Q: The target is a bacterial DUF302 domain-containing protein: MDFDYTTTSSKDFDQAVQAVQDEVVKAGMRVLHIHDVQETLGNKGFKREPFKIIEFCNAKDAYDFLKIDIKIGLCLPCKINVYIKDGPASAEASAGKQTFISAMRPIILPQFFPDADFGERPKEIDQIIQGIVNNAK

The starting minibinder is: SNFFDYKEMLKDDAAQVFLGNVMVSYEFVKDFLKDEDPEERERKLEEFERLMEELYERFKEILRKAKQ

A: Every gain, loss or unchanged result here, like every structure, is computed rather than measured.

Q: What does M9L+V24E+E47D do to the binder?

A: It is predicted to destabilize the complex greatly. Val24, in binder helix 2, sits against the target's His35, Ile53, Glu55, Pro77 and Lys79, so glutamate there may bury a charge beside Glu55. Shortening binder Glu47 could also strain its salt bridge to target Lys71, while binder Met9 only grazes the target. The mutant has no reliable modelled placement, so these are inferences.

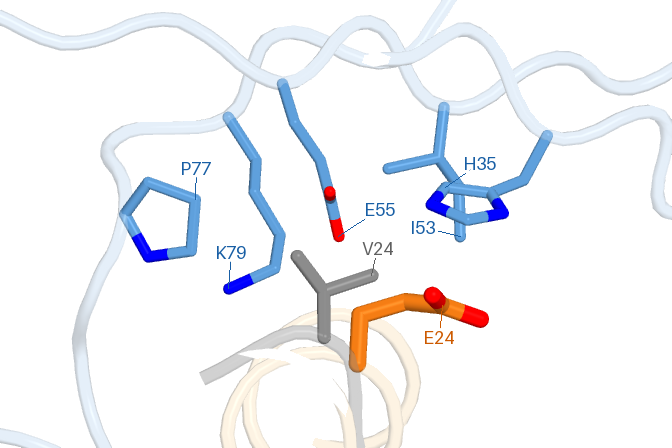
V24E beside target His35, Glu55 and Lys79, with the old side chain gray, the new one orange and target residues blue. Here and below, any dashes link polar atoms that lie close in one sampled model; the description keeps to bonds found in a majority of the models.

Q: How about F32L+L55F+Q68S?

A: A large predicted loss, with no trustworthy bound structure. Binder Phe32 lies against target Tyr63, Leu66 and Lys67, which leucine may cover less well. In helix 3, binder Leu55 meets target Leu109, Phe112 and Phe113; the binder's terminal Gln68 has no lasting contact. No single mutation can be blamed.

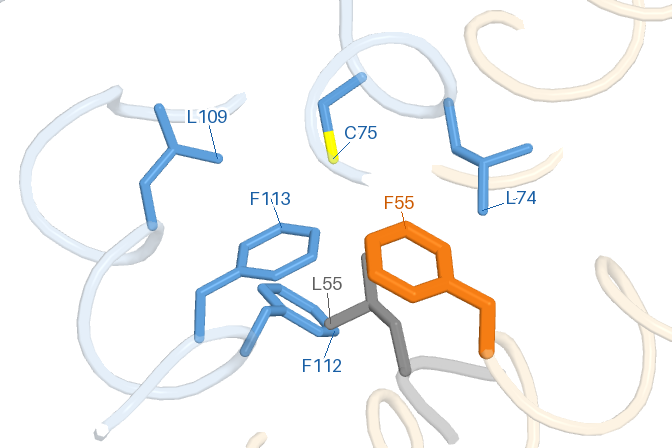
L55F among target Leu109, Phe112 and Phe113.

Q: And V29I+F32L?

A: This too is predicted to destabilize the complex severely, leaving the new contacts unknown. Binder Val29 meets target Ile70 and Gly73, where an extra methyl might crowd the helices. Sharing F32L with the previous mutant casts suspicion on losing that ring, without isolating it.

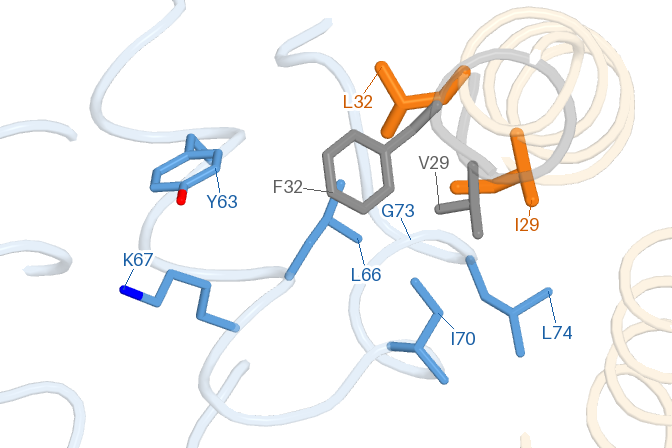
V29I and F32L near target Tyr63, Leu66, Ile70 and Gly73.

Q: What happens with Y6L+F28L?

A: The predicted loss is large, and the binder's placement uncertain. Tyr6, in binder helix 1, touches target Leu41, Lys44 and Phe46, while Phe28, in helix 2, nestles among target Ala62, Leu66, Leu76 and Pro77. Leucine is hydrophobic but may lack the breadth of these rings.

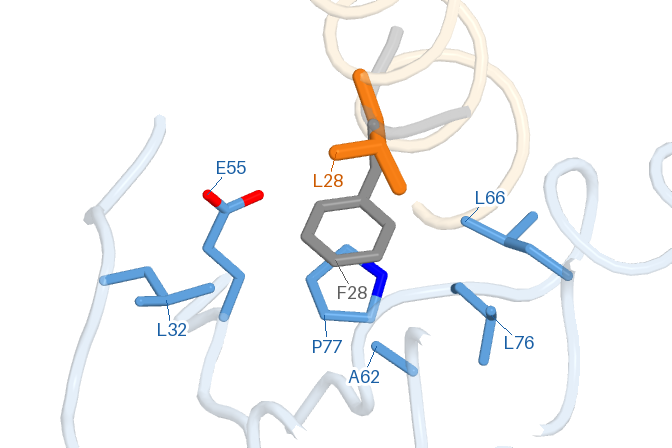
F28L among target Ala62, Leu66, Leu76 and Pro77.

Q: What about L10M+V17T?

A: Predicted stability is essentially unchanged, so the start remains the working design. Binder Met10 keeps leucine's contact with target Phe46 and adds Leu41. Binder Thr17 gives up valine's contacts with target Phe51 and Asn81 for Met104. The effects may offset each other.

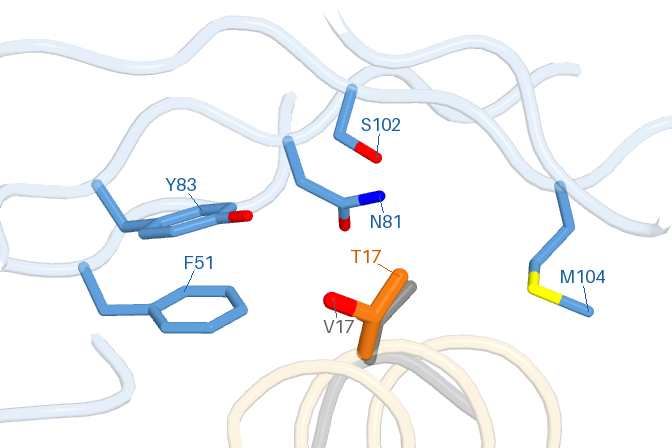
V17T near target Phe51, Asn81 and Met104.

Q: And Y6F alone?

A: It is predicted to stabilize the complex and enters the working design. Without its hydroxyl, the ring stays against target Leu41 and Lys44 but leaves Phe46. Elsewhere, binder Val17 picks up target Tyr83, and binder Asn21 target Met104. A small reseating may help, since the local contacts don't explain the gain.

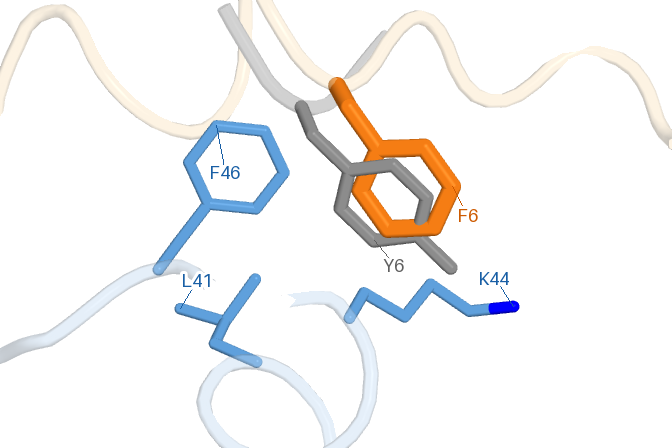
Y6F beside target Leu41, Lys44 and Phe46.

Q: What does E47T+E54D+L63F do?

A: It brings a large predicted loss and no dependable docking. Along binder helix 3, Glu47 only brushes target Ile70 and Lys71, Glu54 rests against target Phe113, and Leu63 against target Phe3. Aspartate may fall short, or the new ring may crowd its neighbor.

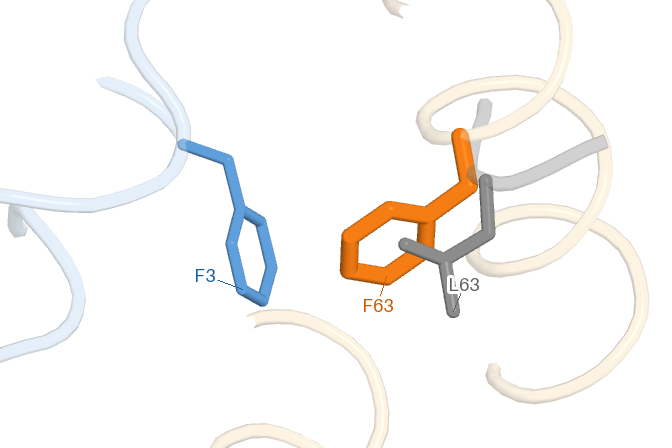
L63F next to target Phe3.

Q: How does F6E+V17T+G20Y fare?

A: It is predicted to be roughly neutral and is not kept. Binder Tyr20 reaches target Val37 and Phe51, where glycine offers no side chain. However, binder Glu6 makes no steady contact, and binder Asp13 loses its salt bridge to target Arg48. Binder Thr17 retains target Phe51 and Asn81. Filling space at position 20 may compensate for the losses.

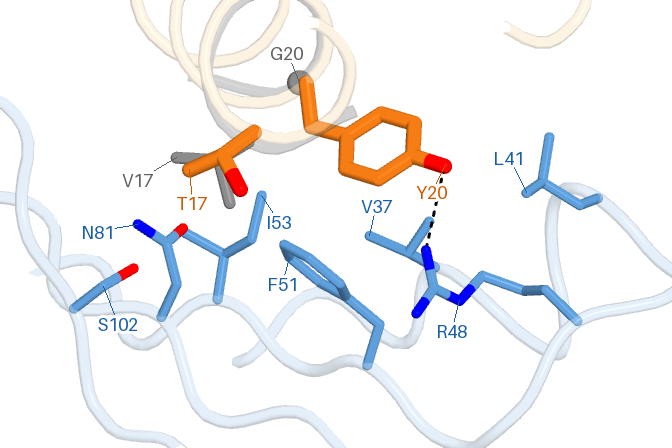
V17T and G20Y near target Val37, Phe51 and Asn81.

Q: And A14P+N21M+P38E?

A: That is predicted to destabilize the complex sharply, with no clear binding arrangement. Methionine cannot reproduce binder Asn21's hydrogen bond to target Asn81. Binder positions 14 and 38 have no steady target contact, but a proline at 14 could distort helix 2.

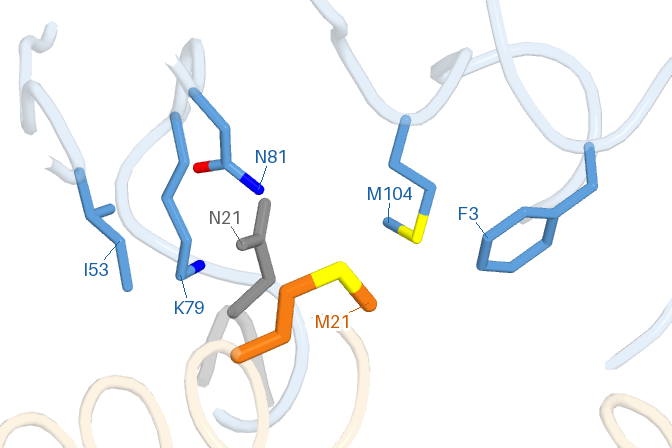
N21M beside target Lys79, Asn81 and Met104.

Q: What comes of F6Q+V17L+E47Q?

A: Another large predicted loss, with the new contacts unresolved. Binder Val17 fits among target Phe51, Asn81, Tyr83 and Met104, where leucine's different branching may fit poorly. The mutant also removes the binder's Phe6 ring and Glu47 charge, so the cause is unclear.

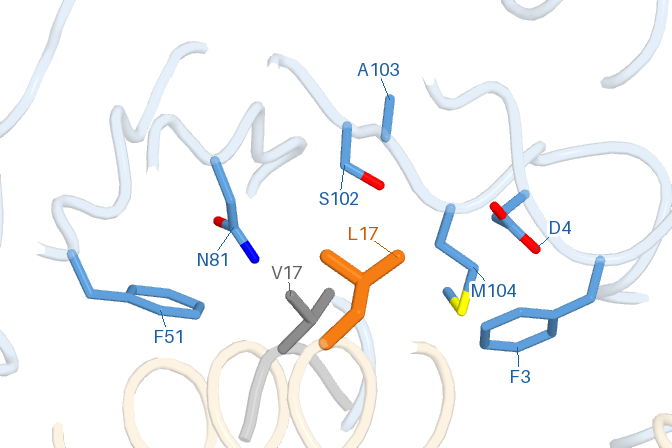
V17L near target Phe51, Asn81 and Met104.

Q: What about V17I+G20A+L51A?

A: A predicted gain, and all three join the working design. Binder Ile17 holds target Phe51 and Tyr83, and binder Ala20 reaches target Val37 and Phe51. Binder Ala51 keeps target Lys71 and Phe113 but loses Leu74. Alanine generally favors helices more than glycine does, which may contribute, though the credit cannot be divided.

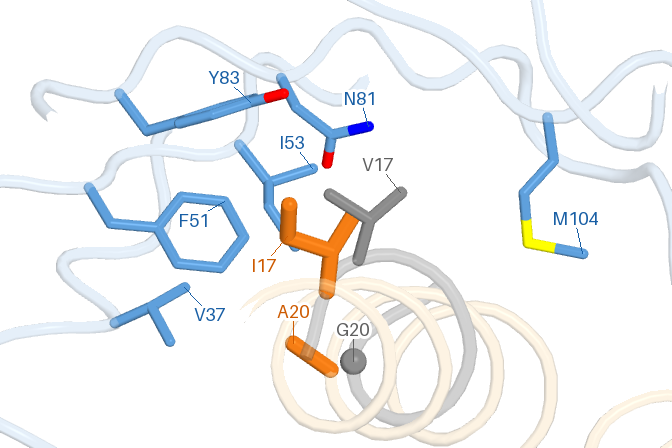
V17I and G20A near target Val37, Phe51 and Tyr83.

Q: How does I17T+V24N compare?

A: It is predicted to destabilize the complex greatly, and the binder cannot be placed reliably. Both mutations make hydrophobic contact residues polar. Threonine at 17 appears in earlier neutral mutants, so suspicion falls more on losing binder Val24's fit against target His35 and Pro77.

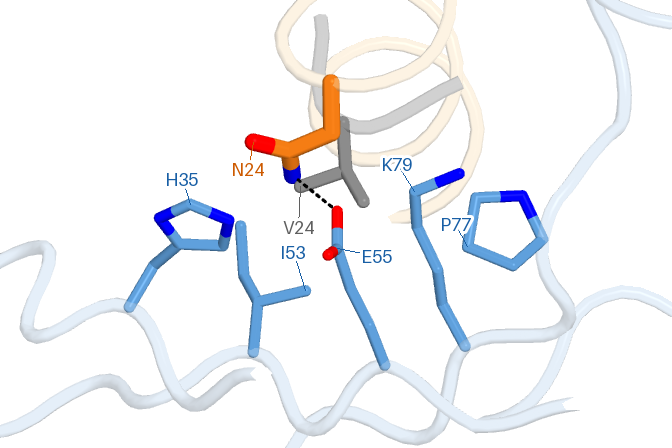
V24N among target His35, Glu55, Pro77 and Lys79.

Q: And F28S+V29L?

A: A heavy predicted loss, again without a credible bound model. Serine probably leaves a gap where binder Phe28 meets target Leu66, Leu76 and Pro77. Leucine may also fit less neatly than binder Val29 against target Ile70 and Gly73.

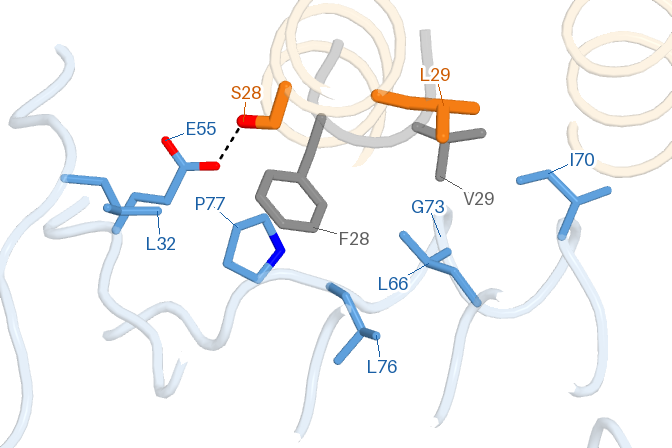
F28S and V29L near target Leu66, Ile70, Gly73 and Leu76.

Q: What does D13E+L55F+I62M do?

A: It is predicted to stabilize the complex and is carried forward. Binder Phe55 keeps target Leu74, Leu109 and Phe112 and adds Phe3, Met104 and Ile108, plausibly filling this hydrophobic patch better. Binder Glu13 forms salt bridges to target Lys85 as well as Arg48, and binder Met62 stays on target Phe3. So L55F, part of an earlier loss, is at least tolerated here.

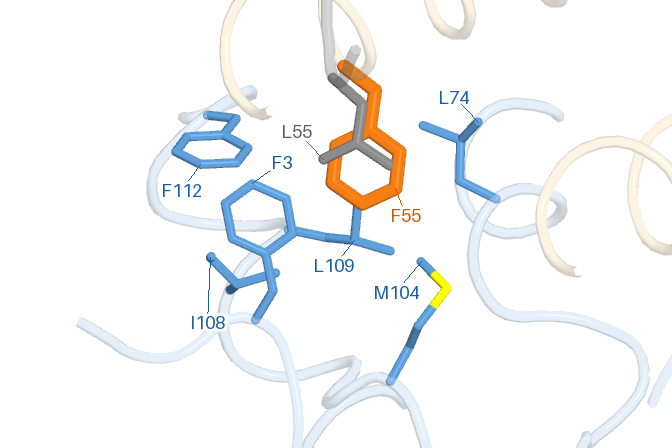
L55F among target Phe3, Leu74, Met104, Ile108 and Phe112.

Q: What about V24S+K44L?

A: The predicted loss is large. Binder Ser24 hydrogen-bonds to target Glu55 but gives up valine's packing with His35, Pro77 and Lys79, and other helix 2 contacts disappear. Binder Leu44 settles against target Ile70, which lysine only skims. The new contacts apparently cannot replace the lost packing.

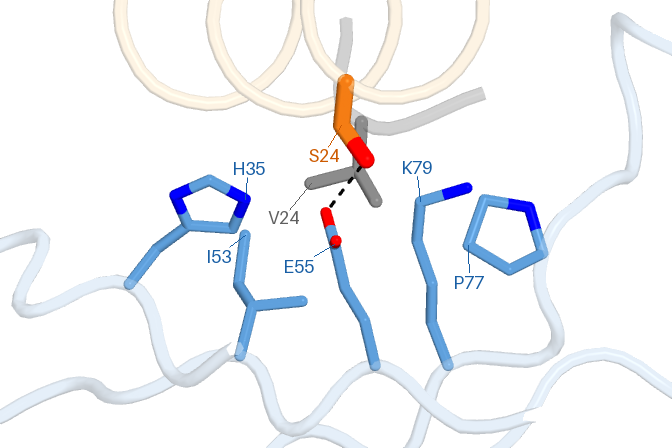
V24S beside target His35, Glu55 and Pro77.

Q: And L10M+V22M?

A: This gives a predicted gain and becomes the working design. Binder Met10 spans target Leu41 and Phe46, where leucine reaches only Phe46, and binder Phe6 regains contacts on that patch. Binder Met22 meets target Leu74, whereas valine hardly reaches the target. Either longer side chain could be responsible.

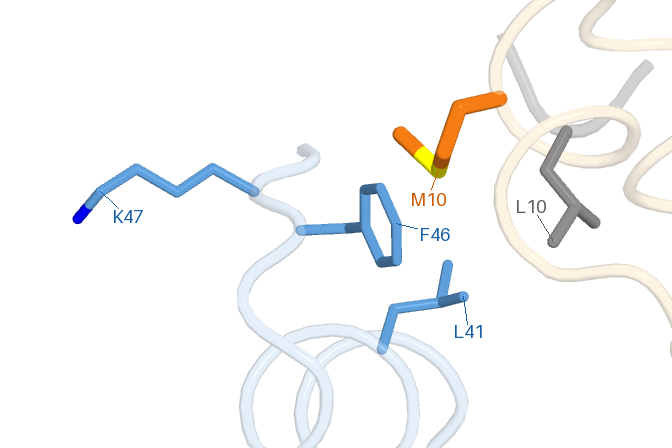
L10M beside target Leu41 and Phe46.

Q: What happens with F6Y now?

A: No appreciable change is predicted, so binder Phe6 stays. Both rings contact target Leu41, Lys44 and Phe46. Phenylalanine's earlier advantage therefore seems to depend on the surrounding sequence.

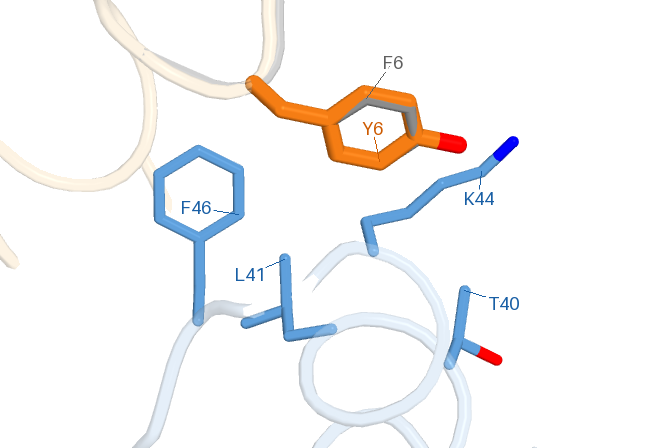
F6Y against target Leu41, Lys44 and Phe46.

Q: How about K7N+Q16H?

A: It is predicted to destabilize the complex. Binder His16 lies against target Arg48 and Phe51 but lacks glutamine's hydrogen bond to Arg48. Binder Asn7 also largely loses lysine's contact with target Phe46. Either change may account for the loss.

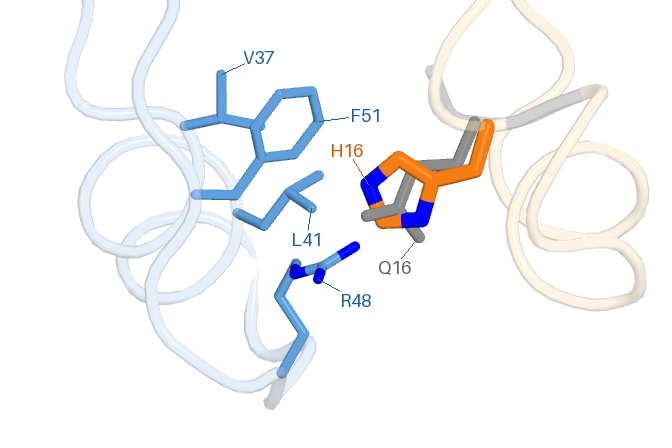
Q16H near target Arg48 and Phe51.

Q: And A15I+A20F?

A: A predicted gain, and both are kept. Binder Phe20 covers target Val37, Thr40 and Leu41, where alanine meets Val37 and Phe51. Binder position 15 has no steady contact before or after, so the ring is the likelier contributor, though it is not isolated.

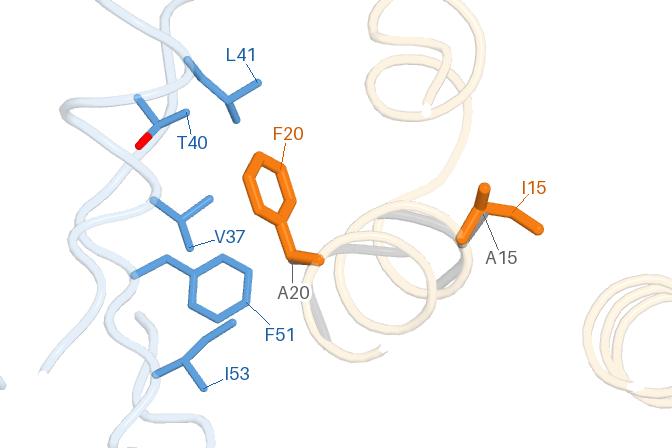
A15I and A20F, with target Val37, Thr40 and Leu41.

Q: Which design comes out best overall?

A: The one carrying Y6F+L10M+D13E+A15I+V17I+G20F+V22M+L51A+L55F+I62M, a large predicted gain over the start: SNFFDFKEMMKDEAIQIFLFNMMVSYEFVKDFLKDEDPEERERKLEEFERAMEEFYERFKEMLRKAKQ

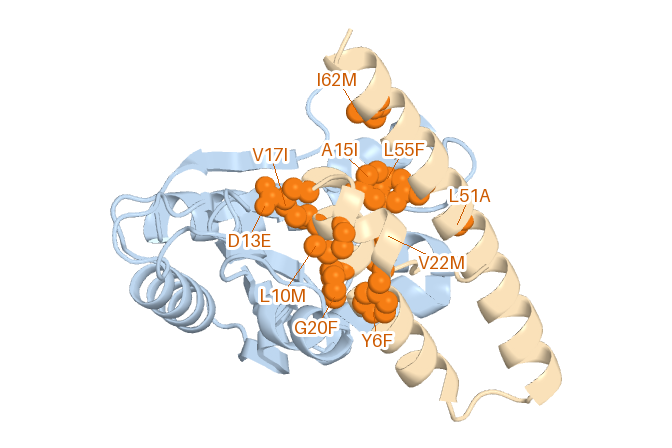
The final complex, with the target pale blue, the binder pale orange and side chains that differ from the start as orange spheres.

Q: What does this target want from a binder?

A: The predictions favor a helix 2 face with compact Val24 against target His35 and Pro77, Val29 by target Ile70, and aromatic Phe28 and Phe32 around target Leu66. Around that core they favor hydrophobic reach: on the binder, a ring at 6 and methionine at 10 for target Leu41 and Phe46, isoleucine at 17, phenylalanine at 20 and 55, and methionine at 22. The favored polar links join binder Glu13 and Gln16 to target Arg48, binder Asn21 to target Asn81, and binder Ser25 to target Lys79 and nearby backbone.

They disfavor polar or charged residues at binder position 24, smaller side chains at 28 and 32, and giving up the hydrogen bonds at 16 and 21. Most of these preferences come from combined mutations, so each remains an inference.